Side-chain edits in a minibinder against a thioesterase-like protein

The target is a fluoroacetyl-CoA-specific thioesterase-like domain-containing protein from Actinomycetota.

Target sequence: MSIETGVTATLARTVGDEHCTTRGQYDIFSTPNLVLLIEEAAIEALAPHLAADQDSVGSRVDVSHVAPTLKGQQVTAVATVTGVDRRRVTFEVEISDDVEVIGRATHERFVVDVPKLEARLAEKREGLT

Starting binder sequence: SVMLALKDLAERNIKVLETAREKGLSDEEFEKLLDEAIGDFVVKNISQLDEISSQPILDKLSEWALKAYKEGDEGAEEKLKEFVESV

Folding the sequences together gives this model.
Amino acid sequence: MSIETGVTATLARTVGDEHCTTRGQYDIFSTPNLVLLIEEAAIEALAPHLAADQDSVGSRVDVSHVAPTLKGQQVTAVATVTGVDRRRVTFEVEISDDVEVIGRATHERFVVDVPKLEARLAEKREGLT
Amino acid sequence: SVMLALKDLAERNIKVLETAREKGLSDEEFEKLLDEAIGDFVVKNISQLDEISSQPILDKLSEWALKAYKEGDEGAEEKLKEFVESV
Repeated sequence: MSIETGVTATLARTVGDEHCTTRGQYDIFSTPNLVLLIEEAAIEALAPHLAADQDSVGSRVDVSHVAPTLKGQQVTAVATVTGVDRRRVTFEVEISDDVEVIGRATHERFVVDVPKLEARLAEKREGLT
Repeated sequence: SVMLALKDLAERNIKVLETAREKGLSDEEFEKLLDEAIGDFVVKNISQLDEISSQPILDKLSEWALKAYKEGDEGAEEKLKEFVESV
């Protein structure tokens, strides 16, 4: 992997029904979907810097959701790598809609070798019986 | 058992140091072997990565291994061994 601090990605999304919760007469962008957008933006930032057999898993999201967003608006997440320690990657994420900043987060991901992760998951799967 | 996981990582780093010295590995070959050990550690401890990453010592464990091999830093290797014994 070749990830460095300052690597960034921007991910934009139009807020649809599947992203909302209803409050009175309004459908608004939900906090769970804000968290999903944060994770997806971080994944987009990593993807060009990972080997073909690598991926990442999230370990932490610390988010403030500070403003509501209406269905039909666009939300934009900007994820920036602020720390790298071998396989551990730390992000800061700022999220805005058409009007204002709506959230800020820190996020942490670990780079994993997919074949090794699959072996570990296969072991867990066997234990379900 | 976050501290036991970190002890395991330190033990893996010591084993990588020993293997690399025995085989006379280049710095690049050592770094690859260390990276493979960290990769295995991450998968093994995937259920507690948040707690592991909050430990200040995590950054030091790989730093000490790198210094011990690439710079011949006996103090860094001693710190790895002291950490293992302290847990």

Every structure and binding outcome described here is computed, and none is measured.

The first mutant changes binder leucine 58, which grazes target Asp85 and Arg88 from helix 4, to tyrosine. With this edit, the binder is expected to bind more tightly. Tyr58 rests against target Arg88, probably because its ring offers the arginine a broader surface. The edit enters the parent sequence, the best design so far, from which each new mutant is made and against which it is judged.

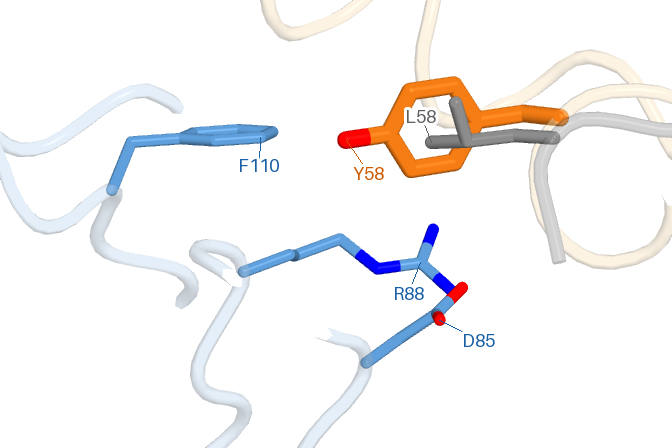
Leucine 58 to tyrosine, with the old side chain gray, the new one orange and target Asp85, Arg88 and Phe110 blue. Throughout, dashed lines are the polar contacts of just the one model drawn; a bond that most other predictions lack is treated as absent in the text.

The next mutant combines lysine 44 to arginine with leucine 49 to valine. In helix 2, Lys44 skims target Arg120, while Leu49 in helix 3 lies against target Phe110. The predicted binding outlook is strongly negative. No reliable complex emerges; valine may be too short to reach the ring, although neither edit is isolated.

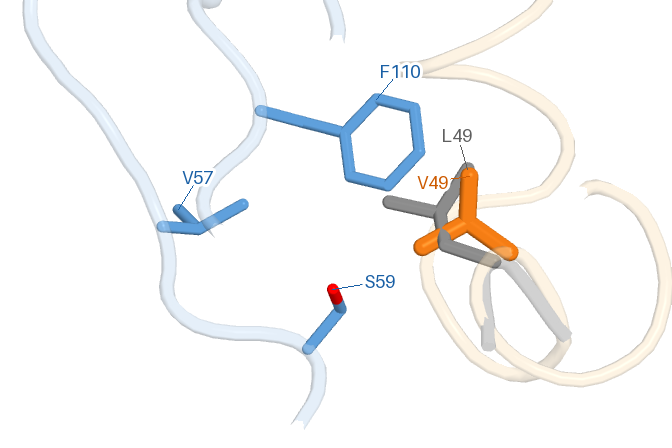
Leucine 49 to valine, with target Val57, Ser59 and Phe110.

Binder isoleucine 38, which leans on target loop residues Arg86 and Arg87 from helix 2, becomes valine. This leaves predicted affinity about as it is. Val38 keeps both contacts, so the extra carbon seems dispensable, but the parent sequence retains isoleucine.

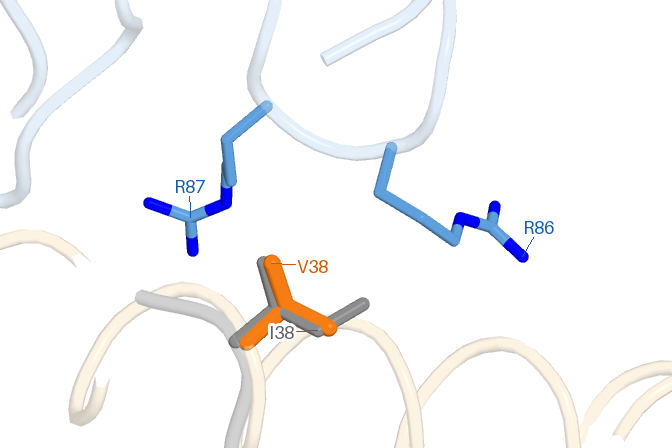
Isoleucine 38 to valine, with target Arg86 and Arg87.

Glycine 39 to aspartate alters a helix 2 position in marginal contact with target Arg87 and Asp113. This variant is predicted to lose affinity. Its placement is uncertain, but the added carboxylate may crowd the interface or repel target Asp113.

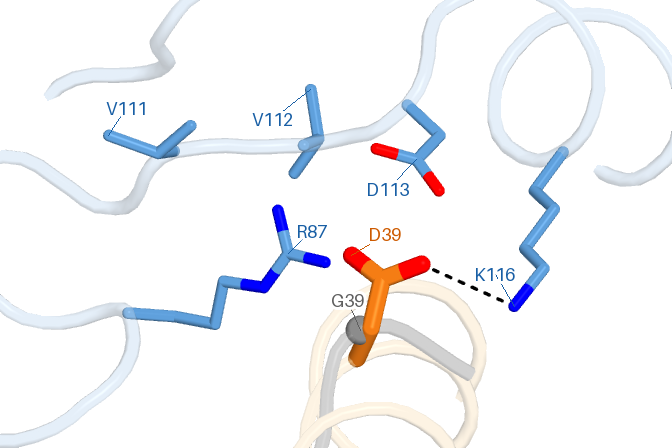
Glycine 39 to aspartate, with target Arg87, Asp113 and Lys116.

Aspartate 35 to asparagine replaces a helix 2 residue that holds target Arg87 through a salt bridge and a backbone hydrogen bond. With this edit applied, modelled binding is greatly reduced. The binder finds no dependable position, and because asparagine is similar in size, the missing charge is the likely cause.

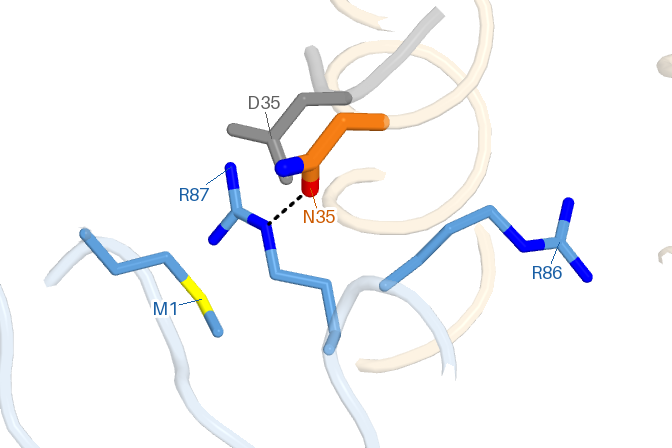
Aspartate 35 to asparagine, with target Met1, Arg86 and Arg87.

The neighbouring binder residue, leucine 34, only brushes target Arg86 and is changed to valine. The binder is expected to bind about as tightly as before. Val34 has no persistent target contact, suggesting that the original one matters little, and the edit is not kept.

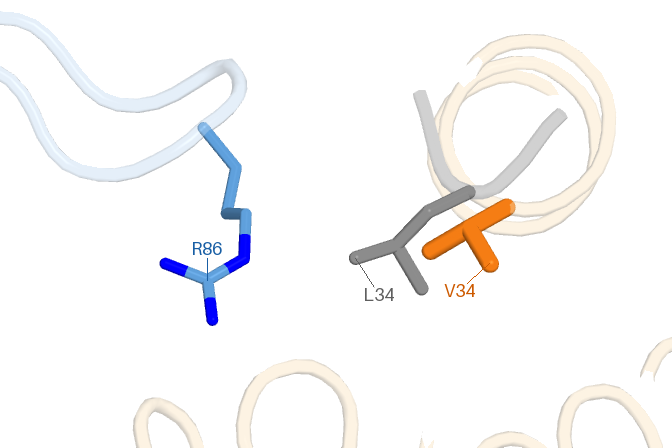
Leucine 34 to valine, with target Arg86.

Aspartate 35 to glutamate is paired with lysine 44 to methionine, altering the residues that bridge to target Arg87 and skim target Arg120. The computed outlook for binding is negative. The complex cannot be modelled with confidence. Glutamate may carry its charge too far out for the salt bridge, though the methionine could also be responsible.

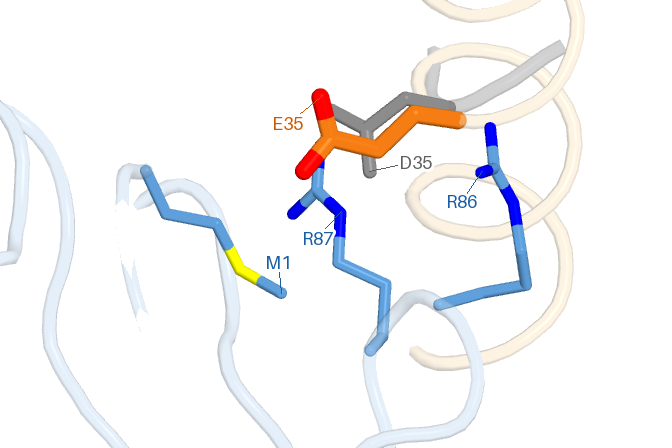
Aspartate 35 to glutamate, with target Met1, Arg86 and Arg87.

Another mutant joins valine 42 to methionine with tyrosine 58 to phenylalanine. Val42 in helix 2 sits against target Arg87 and Phe110, and Tyr58 against target Arg88. Together the edits sharply weaken predicted affinity. Without a trustworthy structure, crowding by the longer methionine and loss of the tyrosine hydroxyl both remain plausible explanations.

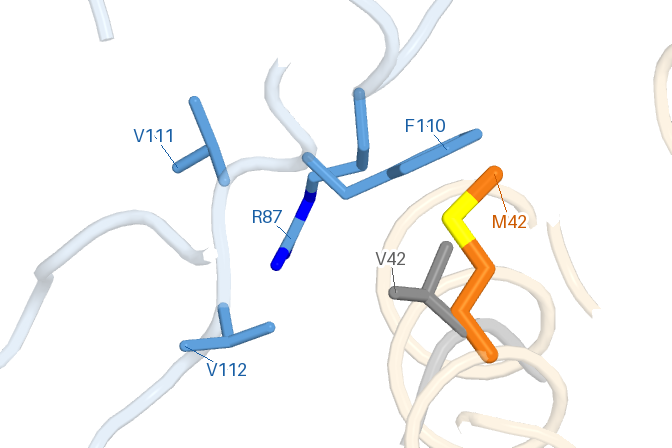
Valine 42 to methionine, with target Arg87, Phe110, Val111 and Val112.

Leucine 49 to tyrosine puts an aromatic ring where helix 3 meets target Phe110. The variant is predicted to suffer a large loss of affinity. No convincing binding arrangement results, perhaps because tyrosine is too bulky for the space beside this target strand.

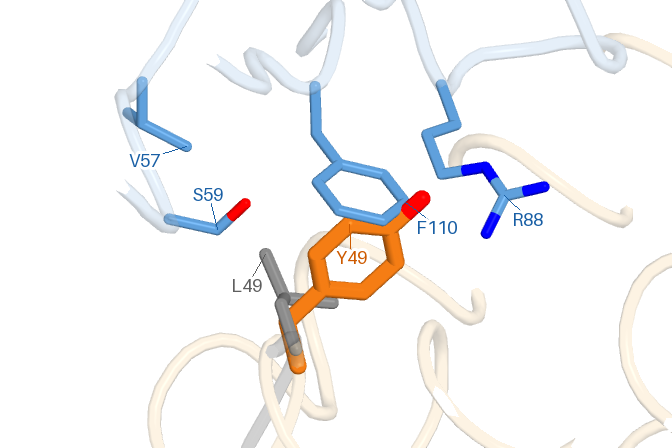
Leucine 49 to tyrosine, overlaid on the parent's pose, with target Val57, Ser59, Arg88 and Phe110.

Aspartate 59 to glycine removes a helix 4 side chain that forms a salt bridge with target Arg88 but lies near the like-charged target Asp85. With this edit, predicted binding is roughly maintained. Gly59 scarcely reaches Asp85, and binder Ser62 loses its packing against target Arg86. Relief from repulsion may offset the lost contacts. The parent sequence is unchanged.

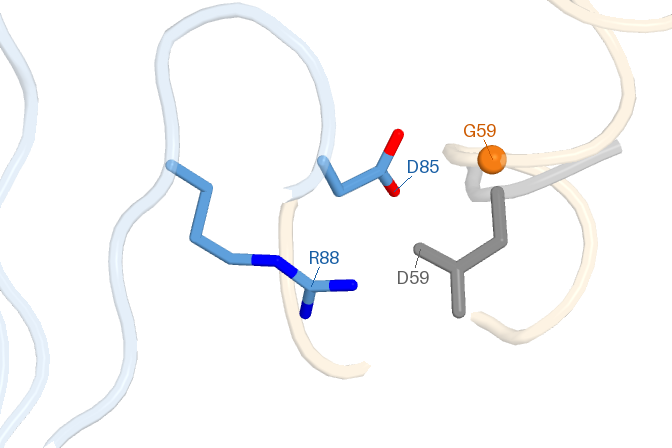
Aspartate 59 to glycine, with target Asp85 and Arg88.

Aspartate 50 to glycine comes together with aspartate 59 to serine. Asp50 in helix 3 lies against target Arg60 and pairs with its charge, close to target Glu108; Asp59 has similarly mixed neighbours in target Arg88 and Asp85. With both edits, the binder is expected to bind far more tightly. Gly50 only grazes target Ser59, Arg60 and Glu108, binder Ser59 lightly touches target Asp85 and Arg88, and binder Val42 no longer leans on target Arg87. Removing acids from beside target acids may outweigh the lost salt bridges, although neither edit can be credited alone. Both enter the parent sequence.

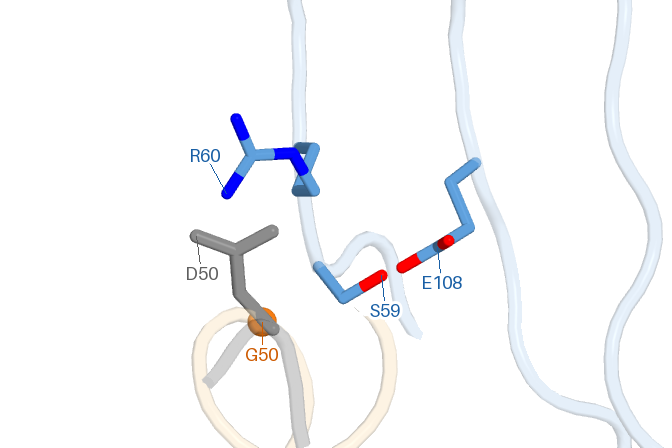
Aspartate 50 to glycine, with target Ser59, Arg60 and Glu108.

Valine 42 to lysine changes the helix 2 contact with target Phe110. The predicted outlook for binding is very poor. The mutant has no well-defined place on the target, probably because a long, charged side chain is ill suited to this nonpolar contact.

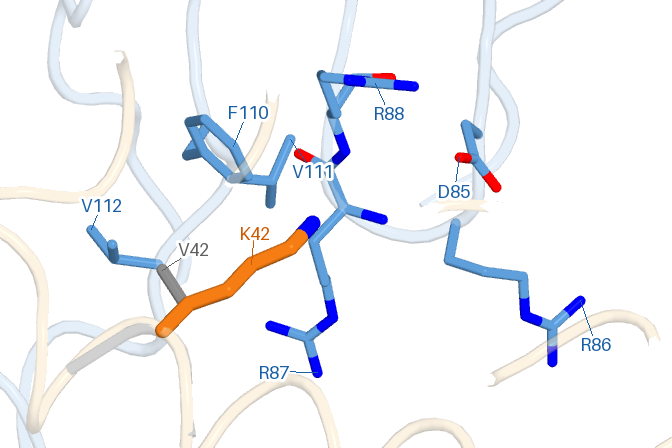
Valine 42 to lysine, overlaid on the parent's pose, with target residues including Arg87, Arg88 and Phe110.

Leucine 66 to valine shortens a helix 4 residue that has no lasting target contact. The edit improves predicted affinity. Val66 just reaches target Arg86, and binder Glu31 gains a salt bridge to that arginine. The benefit may be indirect, arising from a small adjustment between the binder's helices. Val66 is carried forward.

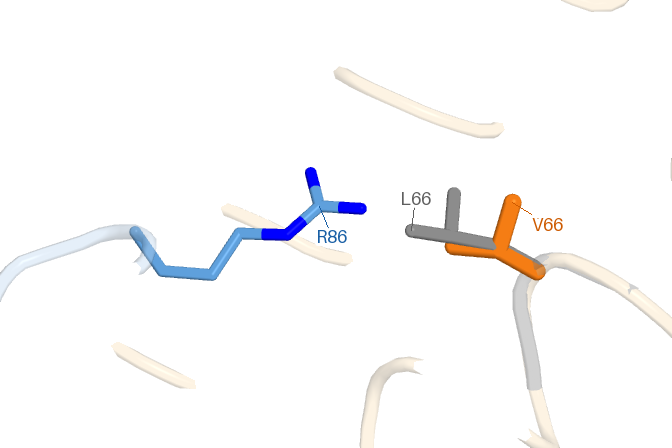
Leucine 66 to valine, with target Arg86.

Glutamate 31 to alanine accompanies serine 53 to asparagine. Glu31 in helix 2 pairs with target Arg86. Ser53 in helix 3 nestles against target Arg88 and Phe110, with a backbone hydrogen bond to Arg88 and a hydrogen bond to target Glu108. This variant is predicted to lose a great deal of affinity. Ala31 makes no stable contact, while Asn53 bonds to and rests on Glu108 but gives up the serine's other contacts. Losses at either position could explain the result, despite new packing of binder Val42, Tyr58 and Ser62 against target Arg87, Asp85 and Arg86, respectively.

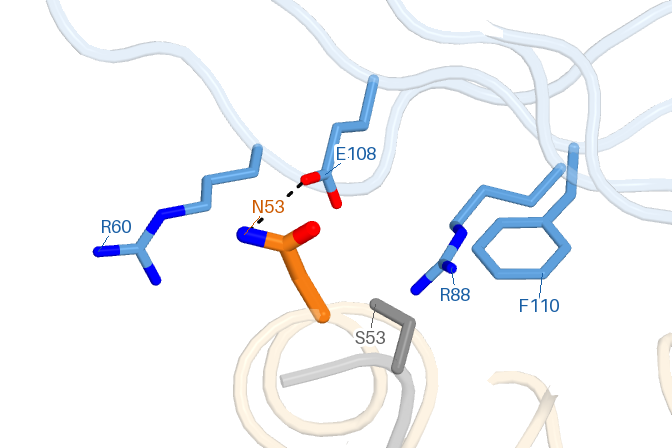
Serine 53 to asparagine, with target Arg60, Arg88, Glu108 and Phe110.

Valine 42 to leucine and valine 43 to asparagine alter adjacent helix 2 residues. Val42 meets target Phe110, and Val43 fits against target Val112 and the target helix bearing Lys116, Leu117 and Arg120. With these edits applied, computed binding is much reduced. Leu42 contacts target Arg87 and Phe110; Asn43 forms hydrogen bonds to the backbone of Lys116 and Leu117 but packs only against Lys116. Binder Ile46 gains contact with Leu117, while binder Ile38 and Asp40 lose their packing against Arg87 and Lys116, respectively. Lost nonpolar coverage at position 43, added bulk at 42, or both may be responsible.

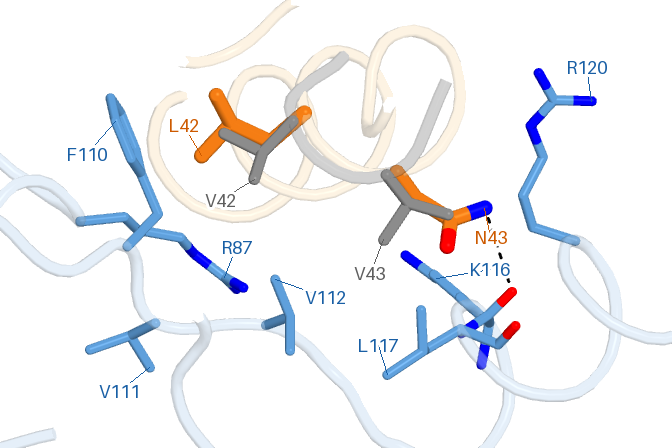
Valine 42 to leucine and valine 43 to asparagine, with target Arg87, Phe110, Val112, Lys116, Leu117 and Arg120.

Leucine 25 to tyrosine is combined with glutamate 36 to serine. Leu25 lies in a binder loop without regular target contact, and Glu36 in helix 2 brushes target Lys116. The mutant is expected to bind about as tightly as its parent. Tyr25 remains uninvolved and Ser36 still brushes Lys116, suggesting that both positions are peripheral. Neither edit is kept.

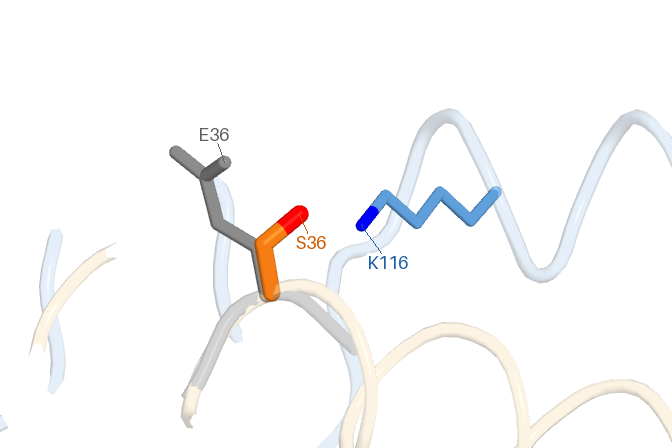
Glutamate 36 to serine, with target Lys116.

Leucine 49 to proline again varies the helix 3 partner of target Phe110. The modelled binding outlook is strongly unfavorable. Pro49 sits against target Ser59 and Phe110, so the contacts alone do not explain the result. Proline may distort the helix or cover the ring less well than leucine.

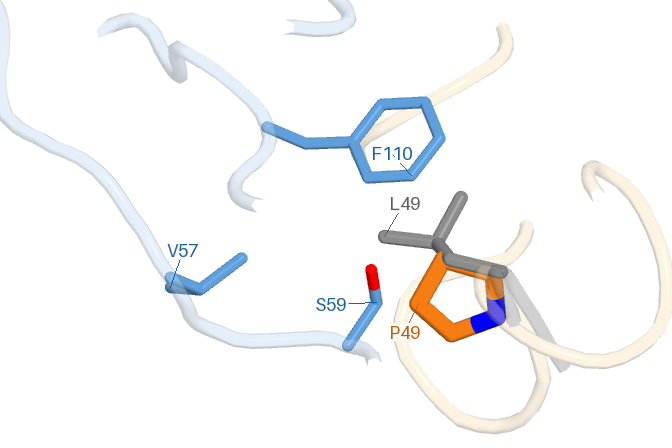
Leucine 49 to proline, with target Val57, Ser59 and Phe110.

Serine 53 to glycine removes the binder side chain beside target Arg88, Glu108 and Phe110. Predicted affinity stays about the same. Gly53 keeps only the backbone hydrogen bond to Arg88, and binder Ser59 loses its bond to that arginine. Binder Val42, Tyr58 and Ser62 gain the same packing as in the Asn53 mutant. The backbone bond, absent from that mutant, may thus matter more than the hydroxyl. The parent sequence keeps serine.

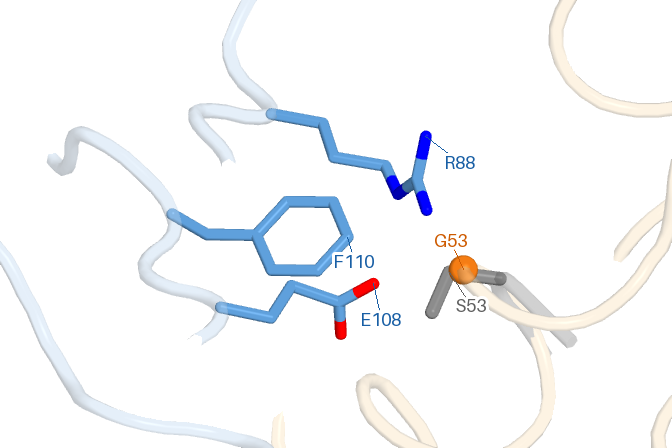
Serine 53 to glycine, with target Arg88, Glu108 and Phe110.

The best design overall carries aspartate 50 to glycine, leucine 58 to tyrosine, aspartate 59 to serine and leucine 66 to valine. It has a confidently modelled interface and is predicted to bind far better than the starting binder.

Final binder sequence: SVMLALKDLAERNIKVLETAREKGLSDEEFEKLLDEAIGDFVVKNISQLGEISSQPIYSKLSEWAVKAYKEGDEGAEEKLKEFVESV

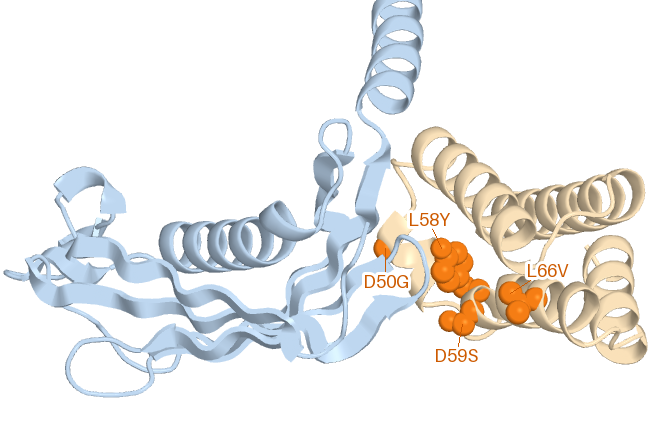
The final complex, with the target pale blue, the binder pale orange and side chains that differ from the start as orange spheres.

The predictions favor a binder with a closely fitted aliphatic centre: Val42 and Leu49 on target Phe110, Ile46 on target Val57, and Val43 against target Val112 and the adjoining helix. Around it, they favor acids facing the target's basic residues, with Glu31 at Arg86, Asp35 at Arg87 and Asp40 at Lys116, and they accept isoleucine or valine at binder position 38. Target Arg88 is well served by the ring of binder Tyr58 and a backbone hydrogen bond from a small residue at 53. Near target Glu108 and Asp85, small neutral residues at binder positions 50 and 59 are favored as a pair, and in the final design binder Ser59 forms hydrogen bonds to both Asp85 and Arg88. Valine is preferred to leucine at binder position 66. The changes to avoid in the binder, by these predictions, are loss of the charge at 35, aspartate at 39, lysine at 42, and tyrosine or proline at 49; paired edits also cast doubt on other large residues at 42 and asparagine at 43 or 53.